# Side-chain replacements in a minibinder for VSAL_I2591

The target is the UPF0231 protein VSAL_I2591 from *Aliivibrio salmonicida*.

Target sequence: MDYEFKKNTLDGTYHANFSMGHEAMGRWLVEDVAKDTELLAELYKQIAAVKNTQDEWKLSGKVMTLVLTDQEVIVQENALFENSEEEFEEDIHIYDDECISVCGLEDFETMLQSWEAFIRRF

Starting binder, the first template: NMLIVVLRRAFYFALRFPKGEIRRELERIRDSTIRAAENGEVEILKKNWRKLKEVEKKVAGSKRARRRLKLIRIIIKLIVLRIRKANQ

This is the structural model for those sequences.
């Protein structure tokens, strides 16, 4: 997972460019984490808590849900959780390519540390 | 294709724990599913979605295994929907 962070100095917005298949992770990071240092502290606490366990931790945002485990981290649009058991029905207006991302826990932790260092400069 | 990249990663994690016959079945499903996704073969994707639902019953004692297989089934649905939209 590769990423580059930018700040638009004219309007103060943050942007992230993530490698292919991780666009949802970038969207979640910029929109849900942003500059929330209390959330960052909670994320680090939960990363430590799930290591070497079979537990999972979920954080539900407005649009996205984070699932944190000792091996993988998933970012997924909330709408995707409700239809896993039903066969193929038409509902094409909800889904785009930026709805789901999966990475390793170590890569996720490294990404959070890079984001924290980036936002600290501003 | 971004969804195929996500599909490969989801299978990578799903295959970390199962052993023996379940592992071999999942490996066959993985190879068939990725090929079908690359080739736009909707009926094979649907068949493999149903096979994965049956494998979930075989691992019902593992919350982690069920979550991983359910995630793959969601991704397969998204790929099918994308193929159908592209054909319109």
């Amino acid at each position: 997972m590769d990423y580059e962070f930018k700040k638009n100095t004219l309007d103060g917005t943050y942007h992230a460019n993530f490698s292919m298949g991780h666009e949802a992770m970038g969207r979640w990071l910029v929109e849900d984490v942003a500059k929330d240092t209390e959330l960052l502290a909670e994320l680090y606490k939960q990363i430590a808590a799930v290591k070497n366990t079979q537990d999972e931790w979920k954080l539900s945002g407005k649009v996205m849900t984070l699932v944190l485990t000792d091996q993988e981290v998933i970012v997924q649009e909330n709408a995707l959780f409700e239809n896993s058991e039903e066969e193929f029905e038409e509902d094409i207006h909800i889904y785009d390519d930026e709805c789901i991302s999966v990475c390793g826990l170590e890569d996720f932790e490294t990404m959070l540390q890079s984001w924290e260092a980036f936002i600290r400069r501003f | 294709n971004m969804l195929i990249v996500v599909l490969r990663r989801a299978f990578y994690f799903a295959l970390r724990f199962p052993k023996g016959e379940i592992r071999r079945e999942l490996e066959r499903i993985r190879d068939s599913t990725i090929r079908a996704a690359e080739n736009g073969e909707v009926e094979i994707l649907k068949k493999n979605w149903r096979k994965l639902k049956e494998v979930e019953k075989k691992v019902a004692g593992s919350k982690r295994a069920r979550r991983r297989l359910k995630l793959i089934r969601i991704i397969i649905k998204l790929i099918v929907l994308r193929i159908r939209k592209a054909n319109q």

All structures and effects described here come from computation, not from experiment.

## 1. Candidate I74L

Binder Ile74, in helix 4, rests against target Leu80 and Ser84. I74L is predicted to be binding-neutral, and the template stays. Leucine touches the same pair, so the site probably accepts either hydrophobic shape.

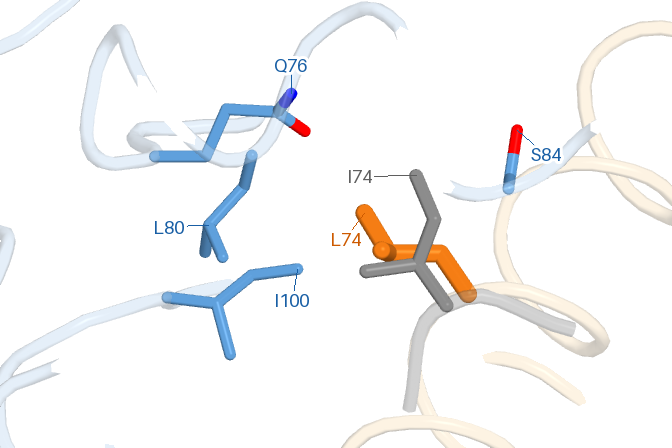
I74L, with the old side chain gray, the new one orange, and target Gln76, Leu80, Ser84 and Ile100 blue. Here and below, any dashes link polar atoms that lie close in one sampled model; a bond that most other predictions lack is treated as absent in the text.

## 2. Candidate K53V, R68N, R84V

Binder Lys53 hydrogen-bonds to the backbone of target Glu85. Binder Arg68 hydrogen-bonds to target Gln71 and forms a salt bridge with Glu72, while binder Arg84 grazes target Phe88.

With these replacements, the modelled grip is probably worse, and the template stays. Val53 loses contact, Asn68 only hydrogen-bonds to target Glu72, and Val84 grazes target Glu90. Removing three positive charges near an acidic surface may explain the result.

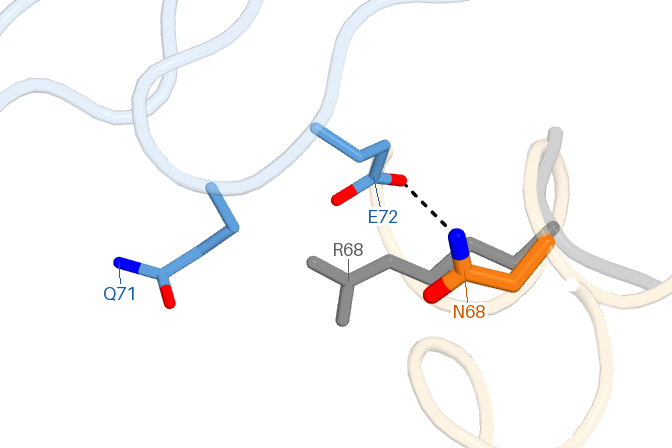
R68N beside target Gln71 and Glu72.

## 3. Candidate V5W, F13D, W49N

In binder helix 1, Val5 touches target Met20, and Phe13 covers target Glu72, Val102 and Cys103. In helix 3, Trp49 lies along the target loop from Glu85 to Phe88.

Relative to the template, this is a far poorer predicted binder and is dropped. The model cannot place it reliably, so its contacts are unknown. Losing two aromatic surfaces is a plausible cause, as is crowding by Trp5.

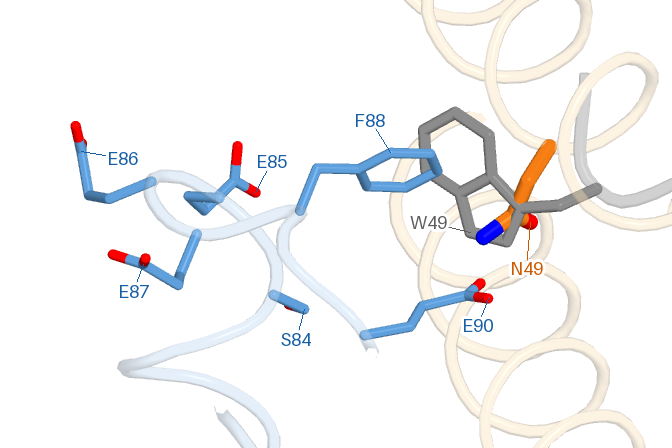
W49N with target Ser84 through Phe88 and Glu90.

## 4. Candidate R9E, I74L, I75V, R84I

Binder Arg9, in helix 1, hydrogen-bonds to target His22 and the Met20 backbone and touches Val102. Binder Ile74 meets target Leu80 and Ser84, binder Ile75 meets target Ile100, and binder Arg84 grazes target Phe88.

This variant is computed to be the slightly stronger binder and becomes the template. Glu9 retains only target Val102, Leu74 and Val75 make glancing contacts, and Ile84 has no steady partner. Binder Phe13 gains target Gln71 and Gly104, which may offset these losses, but no single replacement can be credited.

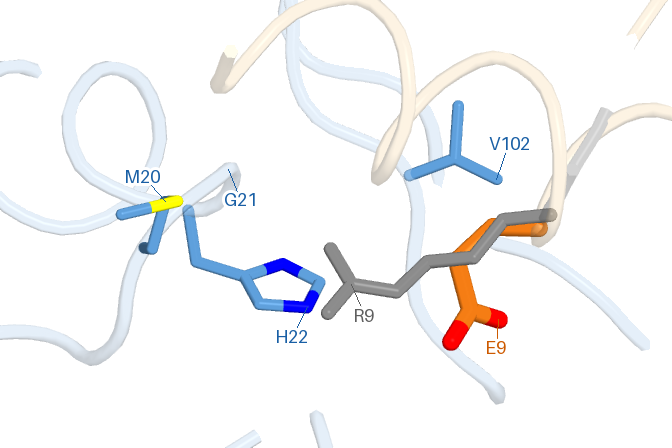
R9E near target Met20, Gly21, His22 and Val102.

## 5. Candidate F17Y

Phe17, in a binder loop, has no lasting target contact in this template. Predicted affinity stays level with F17Y, which is not kept. Tyr17 touches and hydrogen-bonds to target Gln71, perhaps gaining little over a bond to water.

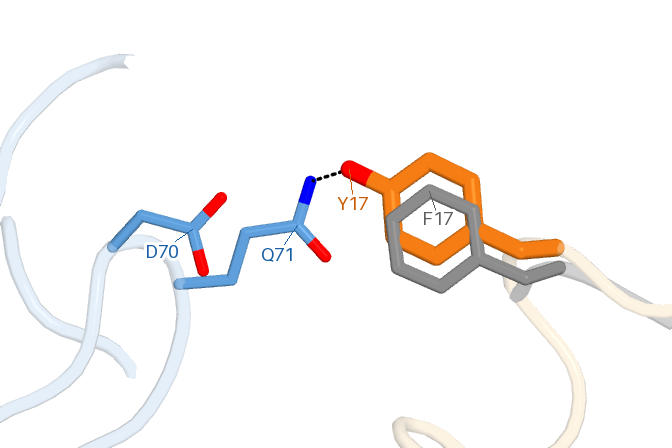
F17Y beside target Asp70 and Gln71.

## 6. Candidate M2A, F13Y, R82K

Binder Met2 touches target Glu23 and Asp97, and binder Phe13 covers target Gln71, Glu72 and Val102 through Gly104. Binder Arg82 pairs with target Asp97 and hydrogen-bonds to the backbone of Tyr95 and Asp96.

The prediction is better binding, and this candidate becomes the template. Ala2 still touches target Asp97, and Lys82 keeps the salt bridge. Tyr13 preserves much of the ring packing and adds a hydrogen bond to the target Gly104 backbone. That bond is a plausible contributor, although its effect is not isolated.

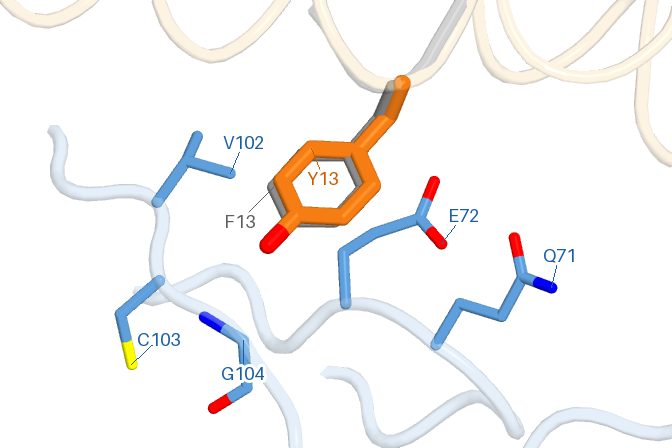
F13Y among target Gln71, Glu72, Val102, Cys103 and Gly104.

## 7. Candidate Y13V, F17L, R73N, V75I

Binder Tyr13 lies on the target strand bearing Val102 and Gly104, and binder Phe17 now touches target Gln71. In helix 4, Arg73 pairs with target Glu85 and Val75 grazes target Ile100.

Together the replacements are a large loss for predicted binding, and none is kept. Val13 only brushes target Glu72, Leu17 and Asn73 lose their partners, and Ile75 remains marginal. Losing the Tyr13 ring and the Arg73 charge probably matters most.

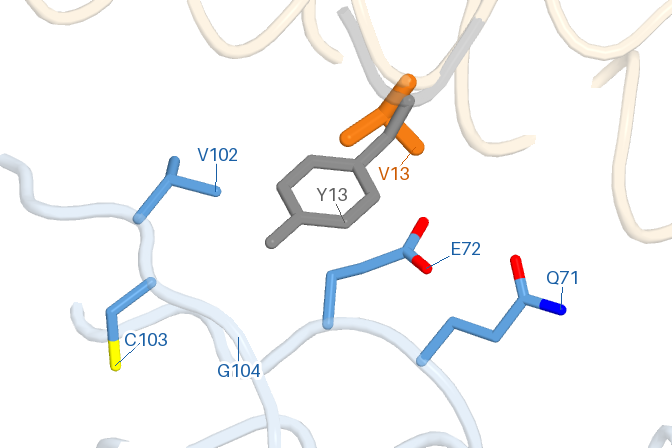
Y13V among target Gln71, Glu72, Val102, Cys103 and Gly104.

## 8. Candidate V6T

Binder Val6 sits against target Gly21 and Ile100. With V6T, the expected grip is about the same, so the template stands. Thr6 retains only Ile100 of that pair, but its valine-like shape apparently suffices.

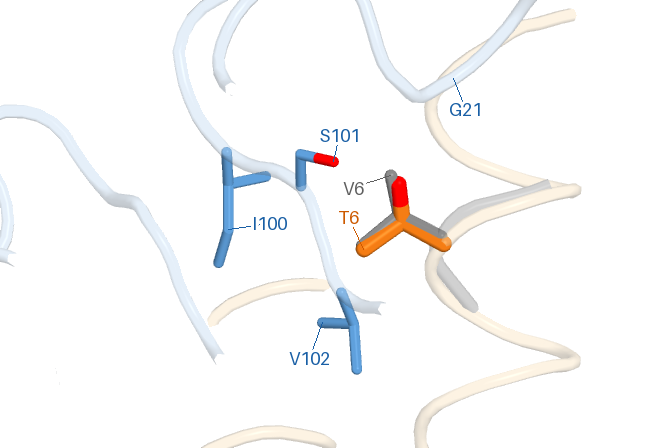
V6T near target Gly21, Ile100, Ser101 and Val102.

## 9. Candidate R68S, R73E, L81K

In binder helix 4, Arg68 and Arg73 form salt bridges with target Glu72 and Glu85, respectively, and Leu81 rests on target Tyr95.

These replacements make a poorer predicted binder than the template and are discarded. Ser68 hydrogen-bonds to target Glu72, Lys81 still reaches target Tyr95, and Glu73 sits close to target Glu85. Repulsion between the last pair likely contributes.

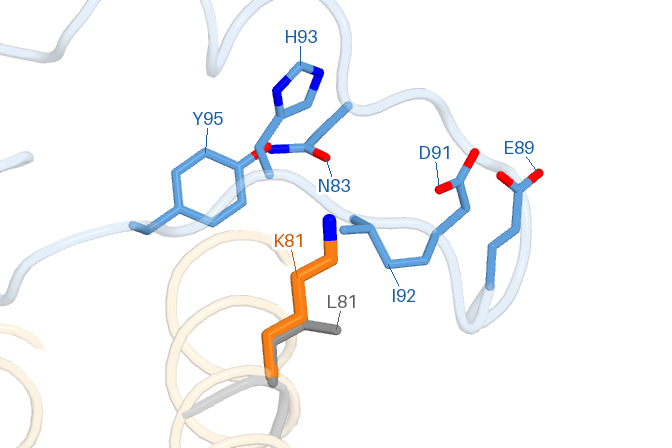
L81K near target Asn83, Ile92, His93 and Tyr95.

## 10. Candidate K46I, W49Y, K77R

Binder Lys46, Trp49 and Lys77 all touch target Phe88, with Lys77 also hydrogen-bonding to target Asn83 and the Glu86 backbone.

The variant is modelled as neither stronger nor weaker, and the template stays. All three new side chains retain target Phe88, and Arg77 pairs with target Glu87. Binder Lys53 takes over from Arg73 in the salt bridge to target Glu85, suggesting an even exchange along this loop.

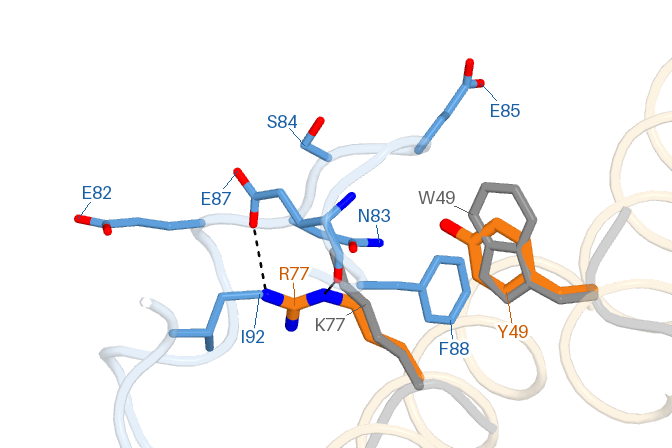
K77R and W49Y with target Asn83, Glu85, Glu87, Phe88 and Ile92.

## 11. Candidate A2H, L3Y, R68H, L78M

Binder Ala2 touches target Asp97, which binder Leu3 only skims. Binder Arg68 engages target Gln71 and Glu72, and binder Leu78 lies against target Leu80 and Tyr95.

Predicted affinity falls sharply, and the candidate is dropped. His2 hydrogen-bonds to target Glu23 and Asp97, Tyr3 to the target Asp96 backbone, and His68 to target Glu72, while Met78 keeps leucine's partners. The salt bridges from binder positions 64 and 68 disappear, but the contacts do not clearly explain so large a fall.

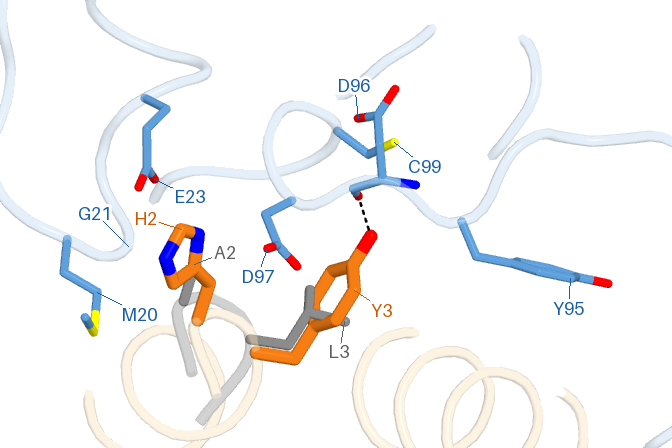
A2H and L3Y near target Met20, Glu23, Asp96 and Asp97.

## 12. Candidate F17L, R68L, Q88G

Binder Phe17 and Arg68 both meet target Gln71, and Arg68 also pairs with target Glu72. The binder's terminal Gln88 has no steady partner.

Computed binding shows essentially no difference, so the template stands. Leu68 leans on target Glu72, while Leu17 and Gly88 make no lasting contact. The salt bridges from binder positions 64 and 68 vanish again, so their loss alone is unlikely to explain the earlier declines.

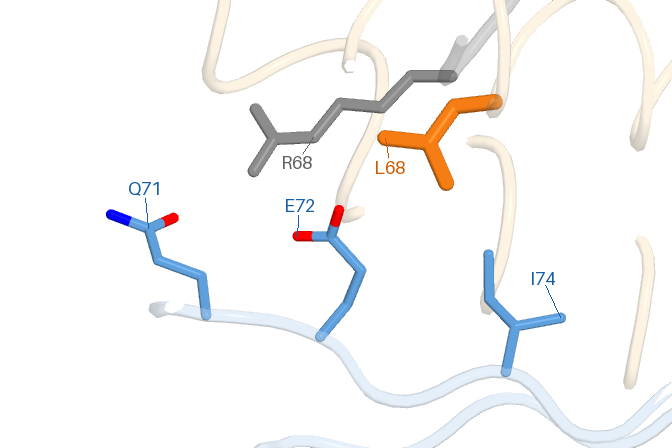
R68L beside target Gln71, Glu72 and Ile74.

## 13. Candidate N1S, R73K, K77R

Binder Asn1 skims target Met20 and Asp97, binder Arg73 pairs with target Glu85, and binder Lys77 contacts target Asn83, Glu86 and Phe88.

The set is neutral for predicted binding and is not kept. Ser1 remains peripheral, Lys73 preserves the salt bridge, and Arg77 retains only target Phe88. Conserving both charges probably keeps the effect small.

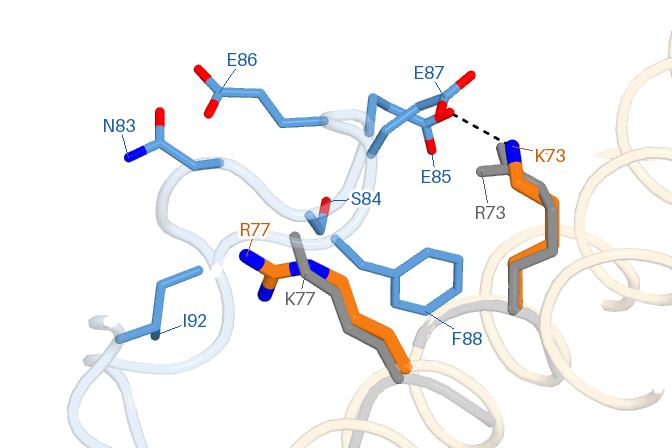
K77R and R73K along target Asn83 through Phe88 and Ile92.

## 14. Candidate F17D

Binder Phe17 rests against target Gln71. With F17D, the binder is predicted to grip the target better, and the replacement is kept.

Asp17 has no steady target contact, so direct interaction does not explain the gain. Elsewhere, binder Arg50 gains packing against target Glu87, binder Arg67 does so against target Glu56, and binder Lys53 hydrogen-bonds to the target Glu85 backbone. Leucine also gave up the Gln71 contact, in candidates that did not improve, so aspartate may act indirectly, perhaps through the shape of the loop.

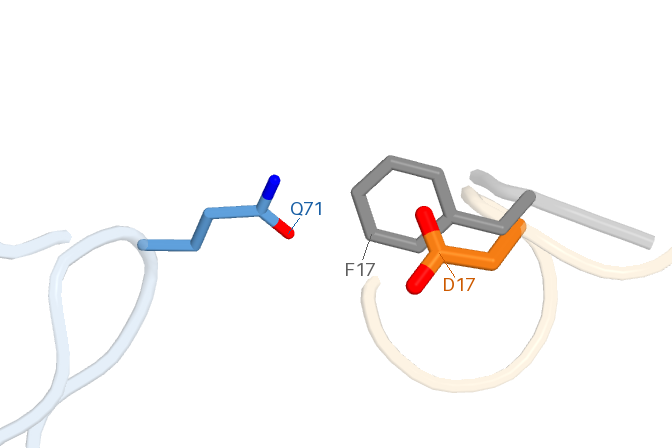
F17D with target Gln71.

## The final design and what the target favors

Candidate 14 is the best design, with far better predicted binding than the start. It carries M2A, R9E, F13Y, F17D, I74L, I75V, R82K and R84I.

Final sequence: NALIVVLREAFYYALRDPKGEIRRELERIRDSTIRAAENGEVEILKKNWRKLKEVEKKVAGSKRARRRLKLIRLVIKLIVLKIIKANQ

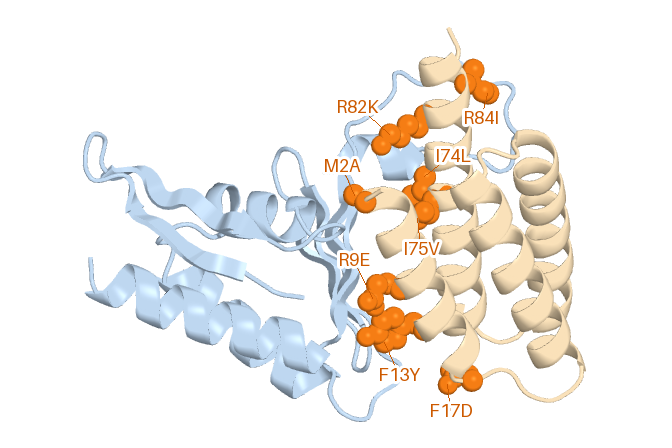
The final complex, with the target pale blue, the binder pale orange, and side chains that differ from the start as orange spheres.

The predictions favor an aromatic residue at binder position 13, with tyrosine able both to cover target Val102 and to bond to the Gly104 backbone. An aromatic at binder position 49, tryptophan or tyrosine, suits target Phe88. Further packing comes from binder Val6 and Leu71 on target Ile100, and from binder Leu74 and Leu78 on target Leu80, although Leu71 is never varied.

Around this packing, the models favor positive side chains facing acids: binder positions 53 and 73 at target Glu85, and position 82 at target Asp97. The charge at position 68 appears dispensable, and position 17 does best with aspartate among the residues tried. The changes to avoid, judging from combined replacements, are removing the rings at positions 13 and 49, neutralizing or reversing the charge at 73, and combining bulky residues at 2 and 3 with His68 and Met78.